Q: What is the target?

A: It is a Blautia protein annotated as a putative tail fiber protein with a gp53-like C-terminal domain, and the sequence may cover just one domain. The site combines several strands with neighbouring loops.

Q: Here is the target sequence: MAIQTGRVTITPKPNEPTMKKVTFPKPFKSQPGVVMTVISSVPGTNVLGIGTSNNTKDGFEAYVTRINDTETIMVWVAIGPM

The starting binder is an antibody Fv: VH: EVQLVESGGGLVQPGGSLRLSCAASGFDLDLASMHWVRQAPGKGLEWVARIAPATDSARYADSVKGRFTISADTSKNTAYLQMNSLRAEDTAVYYCSRFDLIKEQGLDVWGQGTLVTVSS VL: DIQMTQSPSSLSASVGDRVTITCRASQDIYKFLAWYQQKPGKAPKLLIYSADNLYSGVPSRFSGSRSGTDFTLTISSLQPEDFATYYCQQHRKLPWTFGQGTKVEIK

In silico complex, binder last:
């Protein structure tokens, strides 16, 4: 099992889900597990939701919805066979 | 310590160009959005432009769209405002300021400003 | 665009007075409102963020409040160093916009 990590920053539209594709530095052999969270000193205040979608051996889609248009920094960790 | 220093202001004729610099120290530009705010003599504050270096996302006030370009060079920890087709109404002190994307506490750090005068 | 209407445009007050400045947003901005102080020839300084939170190092005589789209900056007992111009600013939605300012002068 290998671990890859990174950050993704998204410029959101208020009250609308906004997506950005993340490509892993090195592909996994098969679909990894992915966890992601927001880097903020005011967690749970301005972010309505986050999520990942279309997780594959090559990458995933990161989503965020905010109540304002502030760029949102998220950190992710992916774990899988390589 | 967090600090912003503007430079590049001066006297220019209408239609001319200037490039403003905002040198940042004490924080990572990738964790911020950088803003230009201007103040004409005796007037209030006007937001001009924003860049988020991590996304290379730039936005502009309608009064400057198509004439001004904001950019950042993260290797130099510096933001820039390229001002073209300058007009008399662009005469102002130009401040750069930071919005910390982690703290989200408004425009919490400001430079001391650089004066741009557009005059024949 | 979100317009910020600030009142009054100016006021005169004495040291020790209670001063109240109001700012109204043209649409809902939630708590995405900041207050700034600016002295002549100087850059603005952040006073209040998120409508009612004191920025680090700001004296406790400053406070902010929100009722819907109406926001208030209060200085409970005006000091000599508080004679300045005050601006509100929304950052809910670009373009970010400032109120026109309130100049607080010595009476």
């Amino acid at each position: 099992m290998a671990i890859q990590t990174g950050r993704v920053t998204i410029t959101p539209k208020p009250n609308e889900p906004t997506m950005k594709k993340v490509t892993f530095p090195k592909p996994f052999k098969s679909q990894p597990g992915v966890v992601m969270t927001v880097i903020s000193s005011v967690p749970g205040t301005n972010v309505l939701g986050i999520g990942t979608s279309n997780n594959t051996k090559d990458g995933f889609e990161a989503y965020v919805t905010r109540i304002n248009d502030t760029e949102t920094i998220m950190v992710w960790v992916a774990i899988g066979p390589m | 310590e967090v600090q912003l220093v503007e430079s590049g202001g001066g006297l220019v004729q209408p239609g001319g160009s200037l490039r403003l610099s905002c040198a940042a120290s004490g924080f990572d530009l990738d964790l911020a959005s950088m803003h230009w705010v201007r103040q004409a003599p005796g007037k209030g504050l006007e937001w001009v432009a924003r860049i988020a270096p991590a996304t290379d996302s730039a936005r502009y006030a309608d009064s400057v769209k198509g004439r001004f370009t904001i950019s950042a060079d993260t290797s130099k920890n510096t933001a820039y405002l390229q001002m073209n087709s300058l007009r008399a109404e662009d005469t102002a002190v130009y401040y750069c300021s930071r919005f910390d994307l982690i703290k989200e506490q408004g425009l919490d750090v400001w430079g001391q400003g650089t004066l741009v005068t557009v005059s024949s | 665009d979100i317009q910020m209407t600030q009142s009054p445009s100016s006021l005169s007050a004495s040291v020790g007075d209670r001063v109240t400045i109001t700012c109204r947003a043209s649409q809902d901005i939630y708590k995405f409102l900041a207050w700034y102080q600016q002295k002549p020839g100087k850059a603005p300084k952040l006073l209040i963020y998120s409508a009612d939170n004191l920025y680090s190092g700001v004296p406790s005589r400053f406070s902010g409040s929100r009722s819907g789209t109406d926001f208030t900056l209060t200085i409970s007992s005006l000091q000599p160093e508080d004679f300045a111009t005050y601006y509100c600013q929304q950052h809910r939605k670009l373009p970010w916009t400032f109120g026109q300012g309130t100049k607080v002068e010595i009476k």

How do they meet?

A: Every structure and outcome here is a computer prediction, not a measurement. Binder residues carry HC for heavy chain or LC for light chain, unlabelled residues are the target's, and numbering is sequential along each chain.

HC CDR-H3 lies against the target's Ile39 to Val42 loop and reaches Asn46, Arg66, Thr70, Glu71 and Ile73. CDR-H2 covers Thr9 to Thr11 and Glu71, while the LC loops mainly meet Ile67 to Asp69.

Q: In the first round, is HC Asp28Glu/Thr55Val predicted to improve on the start?

A: No, it is roughly equal, so the start stays. HC Thr55 rests against Thr9 and Ile10 and hydrogen-bonds to Thr11. Valine, lacking the hydroxyl, keeps only the Thr9 contact, and LC Leu94 also loses its packing with Asp69. Either acid at HC position 28 only grazes Arg7. The hydrogen bond to Thr11 appears dispensable.

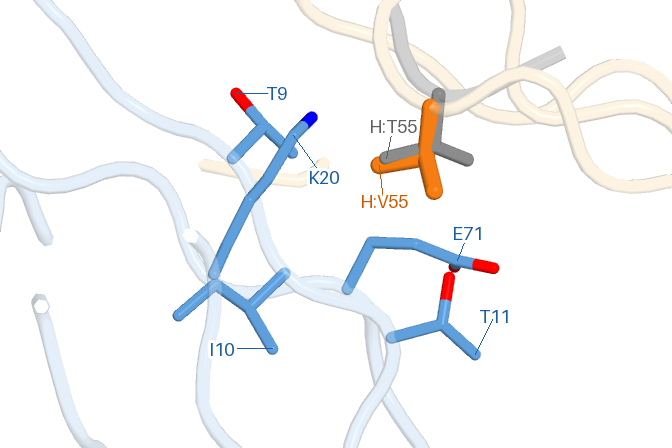
HC Thr55Val beside target Thr9, Ile10 and Thr11, with the old side chain gray, the new one orange and target residues blue. In every panel, a dashed line is a polar contact in that particular model; a bond that most other predictions lack is treated as absent in the text.

Q: Would HC Ile102Ser help or hurt the interaction?

A: It is predicted to hurt badly and is dropped. HC Ile102 nestles against Ile39 and Ser40 while its backbone hydrogen-bonds to Ser41. With serine, no reliable bound arrangement emerges. Serine could offer the same backbone bonds, so the branched, hydrophobic side chain probably seats the loop where they can form.

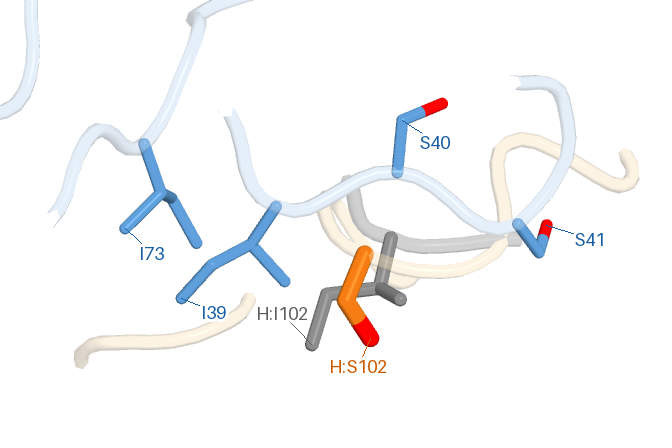
HC Ile102Ser with target Ile39, Ser40, Ser41 and Ile73.

Q: What is the verdict on HC Leu101Ser/LC Arg92Trp?

A: Highly detrimental in the prediction, so neither edit stays. HC Leu101 lies against Glu71 and Ile73, and LC Arg92 hydrogen-bonds to Asn15 and the backbones of Ile67 and Asp69. The variant cannot be placed with confidence. Losing leucine's packing, adding tryptophan's bulk, or both could be responsible.

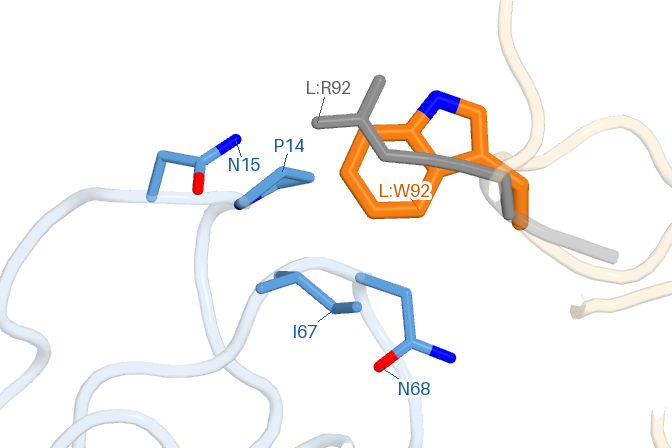
LC Arg92Trp with target Pro14, Asn15, Ile67 and Asn68.

Q: Which way does binding move with HC Asp30Leu/LC Lys31Asp?

A: Predicted binding stays about flat, and the pair is left out. HC Asp30 skims Arg7 and Ile73, and leucine skims only Ile73. Neither residue at LC position 31 makes a lasting contact here, which may be why the charge reversal is tolerated. The HC Lys103 backbone gains a hydrogen bond to Ser41 without evident benefit.

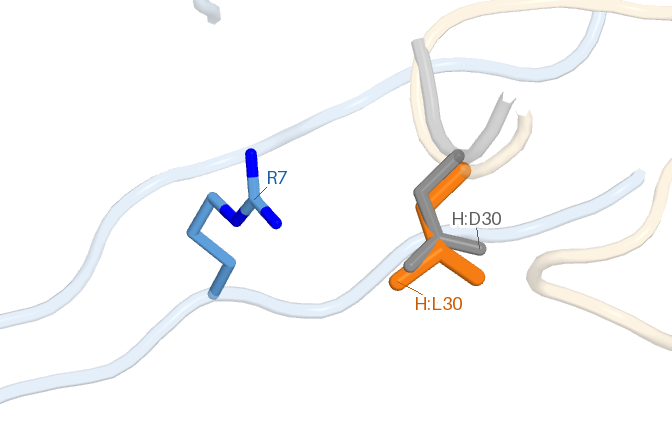
HC Asp30Leu with target Arg7.

Q: Is HC Ala52Arg going to bind worse?

A: Yes, it is expected to bind far worse, and the start remains the best design so far. HC Ala52 sits against Glu71, which forms a salt bridge with HC Arg50. Another positive charge might seem to suit that acid, but the variant yields no dependable complex. There is probably too little room for arginine.

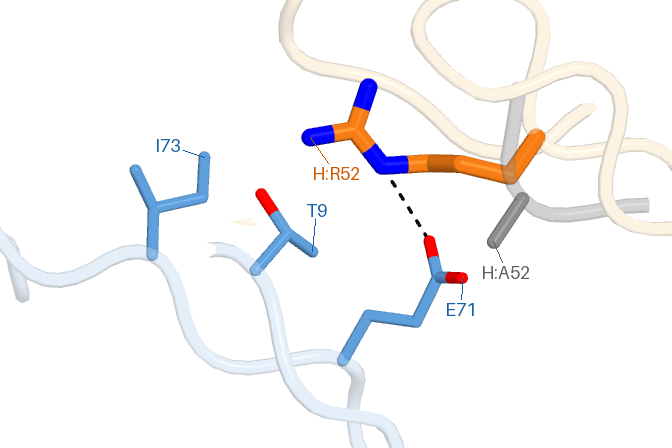
HC Ala52Arg with target Thr9, Glu71 and Ile73.

Q: Does HC Leu31Glu/LC Trp96Tyr reduce the binder's hold?

A: No, the modelled hold becomes firmer, and both edits carry forward. HC Glu31 keeps leucine's contact with Ile73 and adds a salt bridge to Arg7. Where LC Trp96 only brushes Asp69, tyrosine, with its hydroxyl, packs against it and forms a hydrogen bond.

Elsewhere, HC Ile102 gains contact with Ile73 and the HC Lys103 backbone bonds to Ser41, while LC Arg92 and LC Leu94 lose backbone bonds to Asp69. Each edit gives a charged target residue a suitable partner, so either or both may account for the gain.

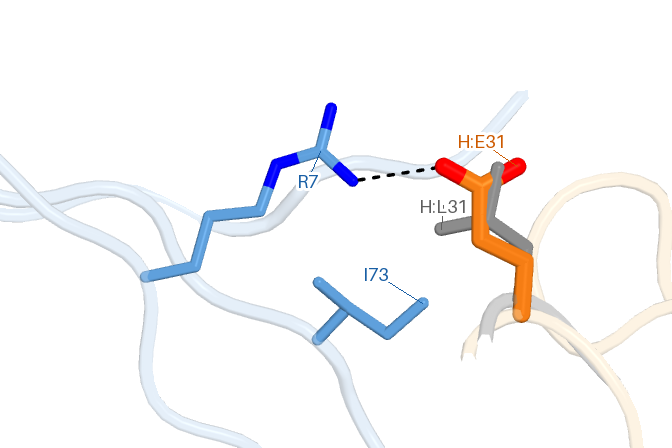
HC Leu31Glu with target Arg7 and Ile73.

Q: Is HC Thr55Asp/Arg59Gln predicted to improve on the best design so far?

A: No, it comes out about level and is not kept. HC Asp55 gives up threonine's contacts with Thr9, Ile10 and Thr11 and scarcely reaches Lys20. HC position 59 grazes Thr11 either way. HC Ser57, HC Ile102 and HC Lys103 also lose contacts, but new bonds from HC Ser33 to Glu71 and from HC Arg50 to Asp69 may compensate.

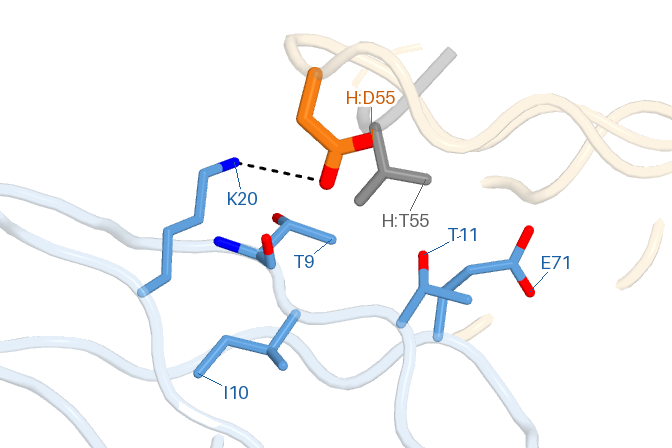
HC Thr55Asp with target Thr9, Ile10, Thr11 and Lys20.

Q: Would LC Tyr30Asn help or hurt?

A: Neither, really, by the prediction, so tyrosine stays. It leans on Ile67, which the smaller asparagine hardly reaches, and the HC Lys103 backbone bond to Ser41 also disappears. This packing seems to contribute little.

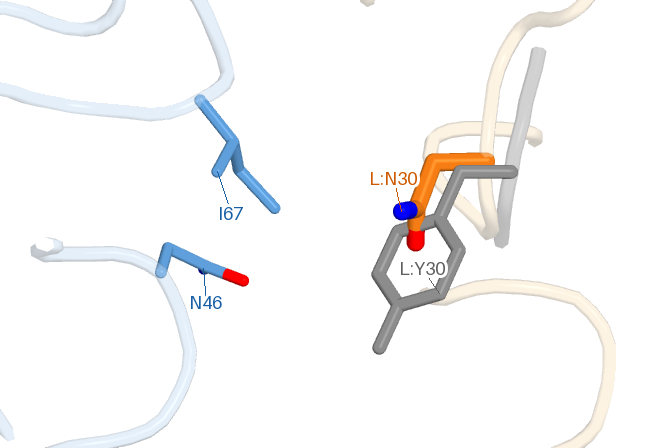
LC Tyr30Asn with target Asn46 and Ile67.

Q: And the verdict on LC Arg92Tyr?

A: Beneficial for predicted binding, and it is adopted. In the best design so far, LC Arg92 only hydrogen-bonds to the Ile67 backbone. Tyrosine fits against Pro14, Ile67 and Asn68, hydrogen-bonds to Asn15 and restores the backbone pairing with Asp69. The backbones of LC His91 and LC Leu94 also gain bonds to Asn68 and Asp69, respectively. The ring plausibly fills the space between two target loops and steadies CDR-L3.

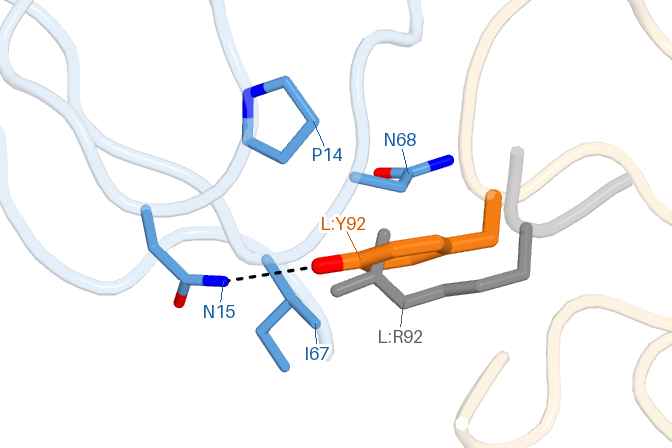
LC Arg92Tyr with target Pro14, Asn15, Ile67 and Asn68.

Q: In which direction does LC Tyr92Asp/Tyr96Gly move binding?

A: Sharply downward, as computed, so both tyrosines stay. LC Asp92 retains just a glancing contact with Asn68, and LC Gly96 has no side chain to engage Asp69. LC His91 and LC Leu94 lose their contacts too. A new salt bridge from HC Arg59 to Asp69 apparently cannot replace what the rings provide, though their separate shares are unknown.

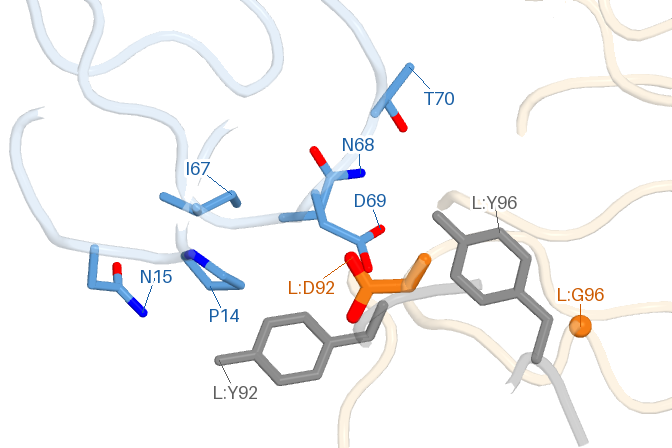
LC Tyr92Asp/Tyr96Gly with target Pro14, Asn15 and Ile67 to Thr70.

Q: Will LC Tyr92Leu/Tyr96Trp bind worse?

A: Yes, far worse in the prediction, and it is discarded. Of tyrosine's partners, LC Leu92 keeps only Asn68. LC Trp96, the starting residue, makes no stable contact where tyrosine holds Asp69, and the LC His91 backbone bond is lost. Hydrophobic bulk alone seems insufficient for this pair of positions.

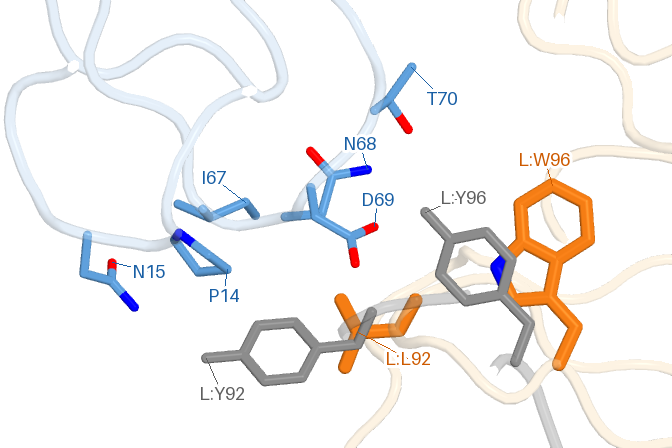
LC Tyr92Leu/Tyr96Trp with target Pro14, Asn15 and Ile67 to Thr70.

Q: Is HC Ser57Arg/LC Tyr30Trp predicted to be an improvement?

A: No, it is much the same, and neither edit is kept. HC Ser57 sits against Thr11, which arginine merely brushes. LC Trp30 covers Ile67 as tyrosine does, while LC Leu94 loses its packing with Asp69. Both positions appear to accept larger residues without profiting from them.

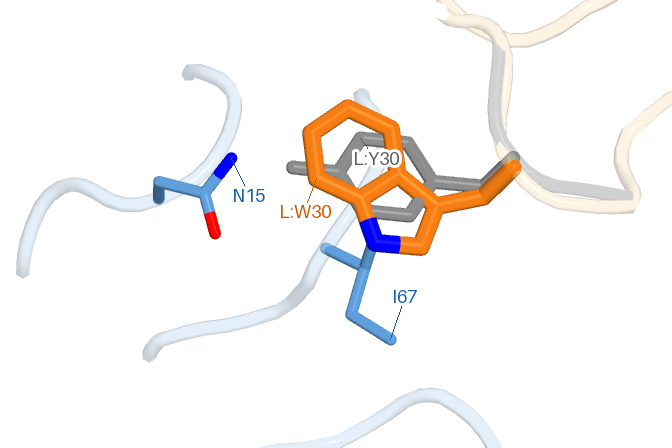
LC Tyr30Trp with target Asn15 and Ile67.

Q: Would HC Leu101Met/Glu104Val help or hurt?

A: It is computed to hurt greatly and is set aside. HC Glu104 forms a salt bridge with Arg66, hydrogen-bonds to Ser40 and Asn46, and touches Val42. The variant has no trustworthy bound structure. Valine's inability to make those polar bonds is a likely cause, but methionine may also disturb the fit of HC position 101 against Glu71 and Ile73.

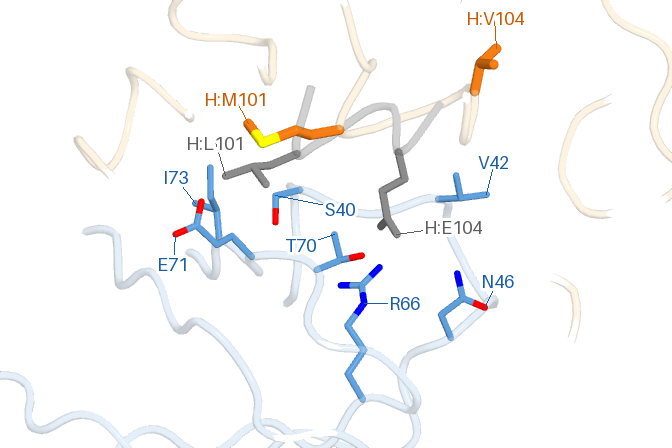
HC Leu101Met/Glu104Val with target Ser40, Val42, Asn46, Arg66, Glu71 and Ile73.

Q: What is the verdict on LC Tyr92Ile?

A: Detrimental to predicted binding, so tyrosine remains. Isoleucine contacts only Asn68, giving up Pro14, Asn15, Ile67 and Asp69, and LC His91 and LC Leu94 lose their grip on the same loop. This lone edit suggests that a short, branched side chain cannot span the gap as tyrosine does.

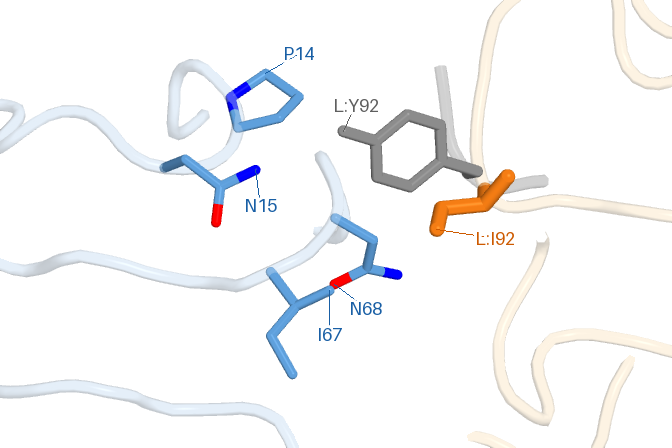
LC Tyr92Ile with target Pro14, Asn15, Ile67 and Asn68.

Q: Which way does binding go with HC Asp30Leu/LC Leu94Ile?

A: Upward in the prediction, and both edits are kept. HC position 30 grazes Ile73 before and after. LC Ile94 keeps the backbone hydrogen bond to Asp69 but lacks leucine's packing there. These contacts do not explain the gain. HC Asp30Leu also appears in an earlier neutral round, but with a different partner and background, so neither edit can take the credit.

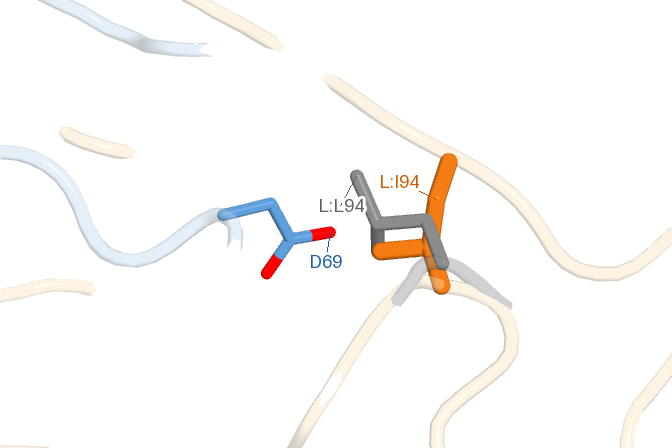
LC Leu94Ile with target Asp69.

Q: Which design is best overall?

A: The one carrying HC Asp30Leu/Leu31Glu and LC Arg92Tyr/Leu94Ile/Trp96Tyr. It is predicted to bind far better than the start, with moderate confidence in the modelled interface.

Its sequence is: VH: EVQLVESGGGLVQPGGSLRLSCAASGFDLLEASMHWVRQAPGKGLEWVARIAPATDSARYADSVKGRFTISADTSKNTAYLQMNSLRAEDTAVYYCSRFDLIKEQGLDVWGQGTLVTVSS VL: DIQMTQSPSSLSASVGDRVTITCRASQDIYKFLAWYQQKPGKAPKLLIYSADNLYSGVPSRFSGSRSGTDFTLTISSLQPEDFATYYCQQHYKIPYTFGQGTKVEIK

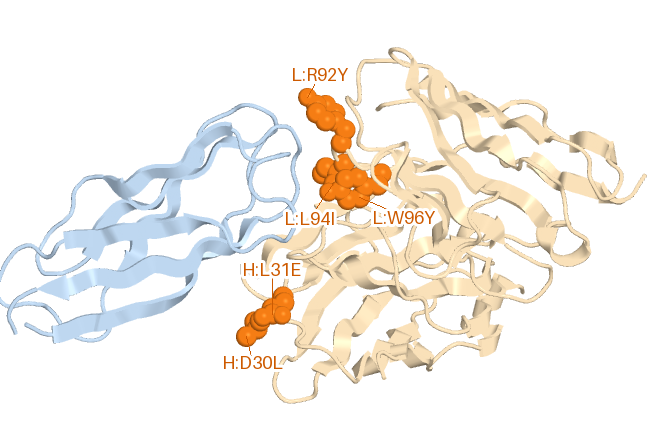
The whole final complex, with the target pale blue, the binder pale orange and side chains that differ from the start as orange spheres.

Q: What does this target want from a binder?

A: The predictions favor keeping CDR-H3 intact, with hydrophobic HC Ile102 against Ile39 and Ser40. Paired edits also point to HC Leu101 against Glu71 and Ile73, and acidic HC Glu104 facing Arg66. HC position 52 does best staying small, beside the salt bridge from HC Arg50 to Glu71.

They favor tyrosine at LC position 92, linking Pro14 and Asn15 to the Ile67 to Asp69 loop. HC Glu31 for Arg7 and LC Tyr96 for Asp69 are favored as a pair, as are HC Leu30 and LC Ile94, the latter pair for unclear reasons. HC positions 28, 55, 57 and 59 and LC positions 30 and 31 seem tolerant of the edits tried.

The predictions argue against arginine at HC position 52, trading CDR-H3's hydrophobic side chains for serine, removing its acid, and replacing the CDR-L3 tyrosines.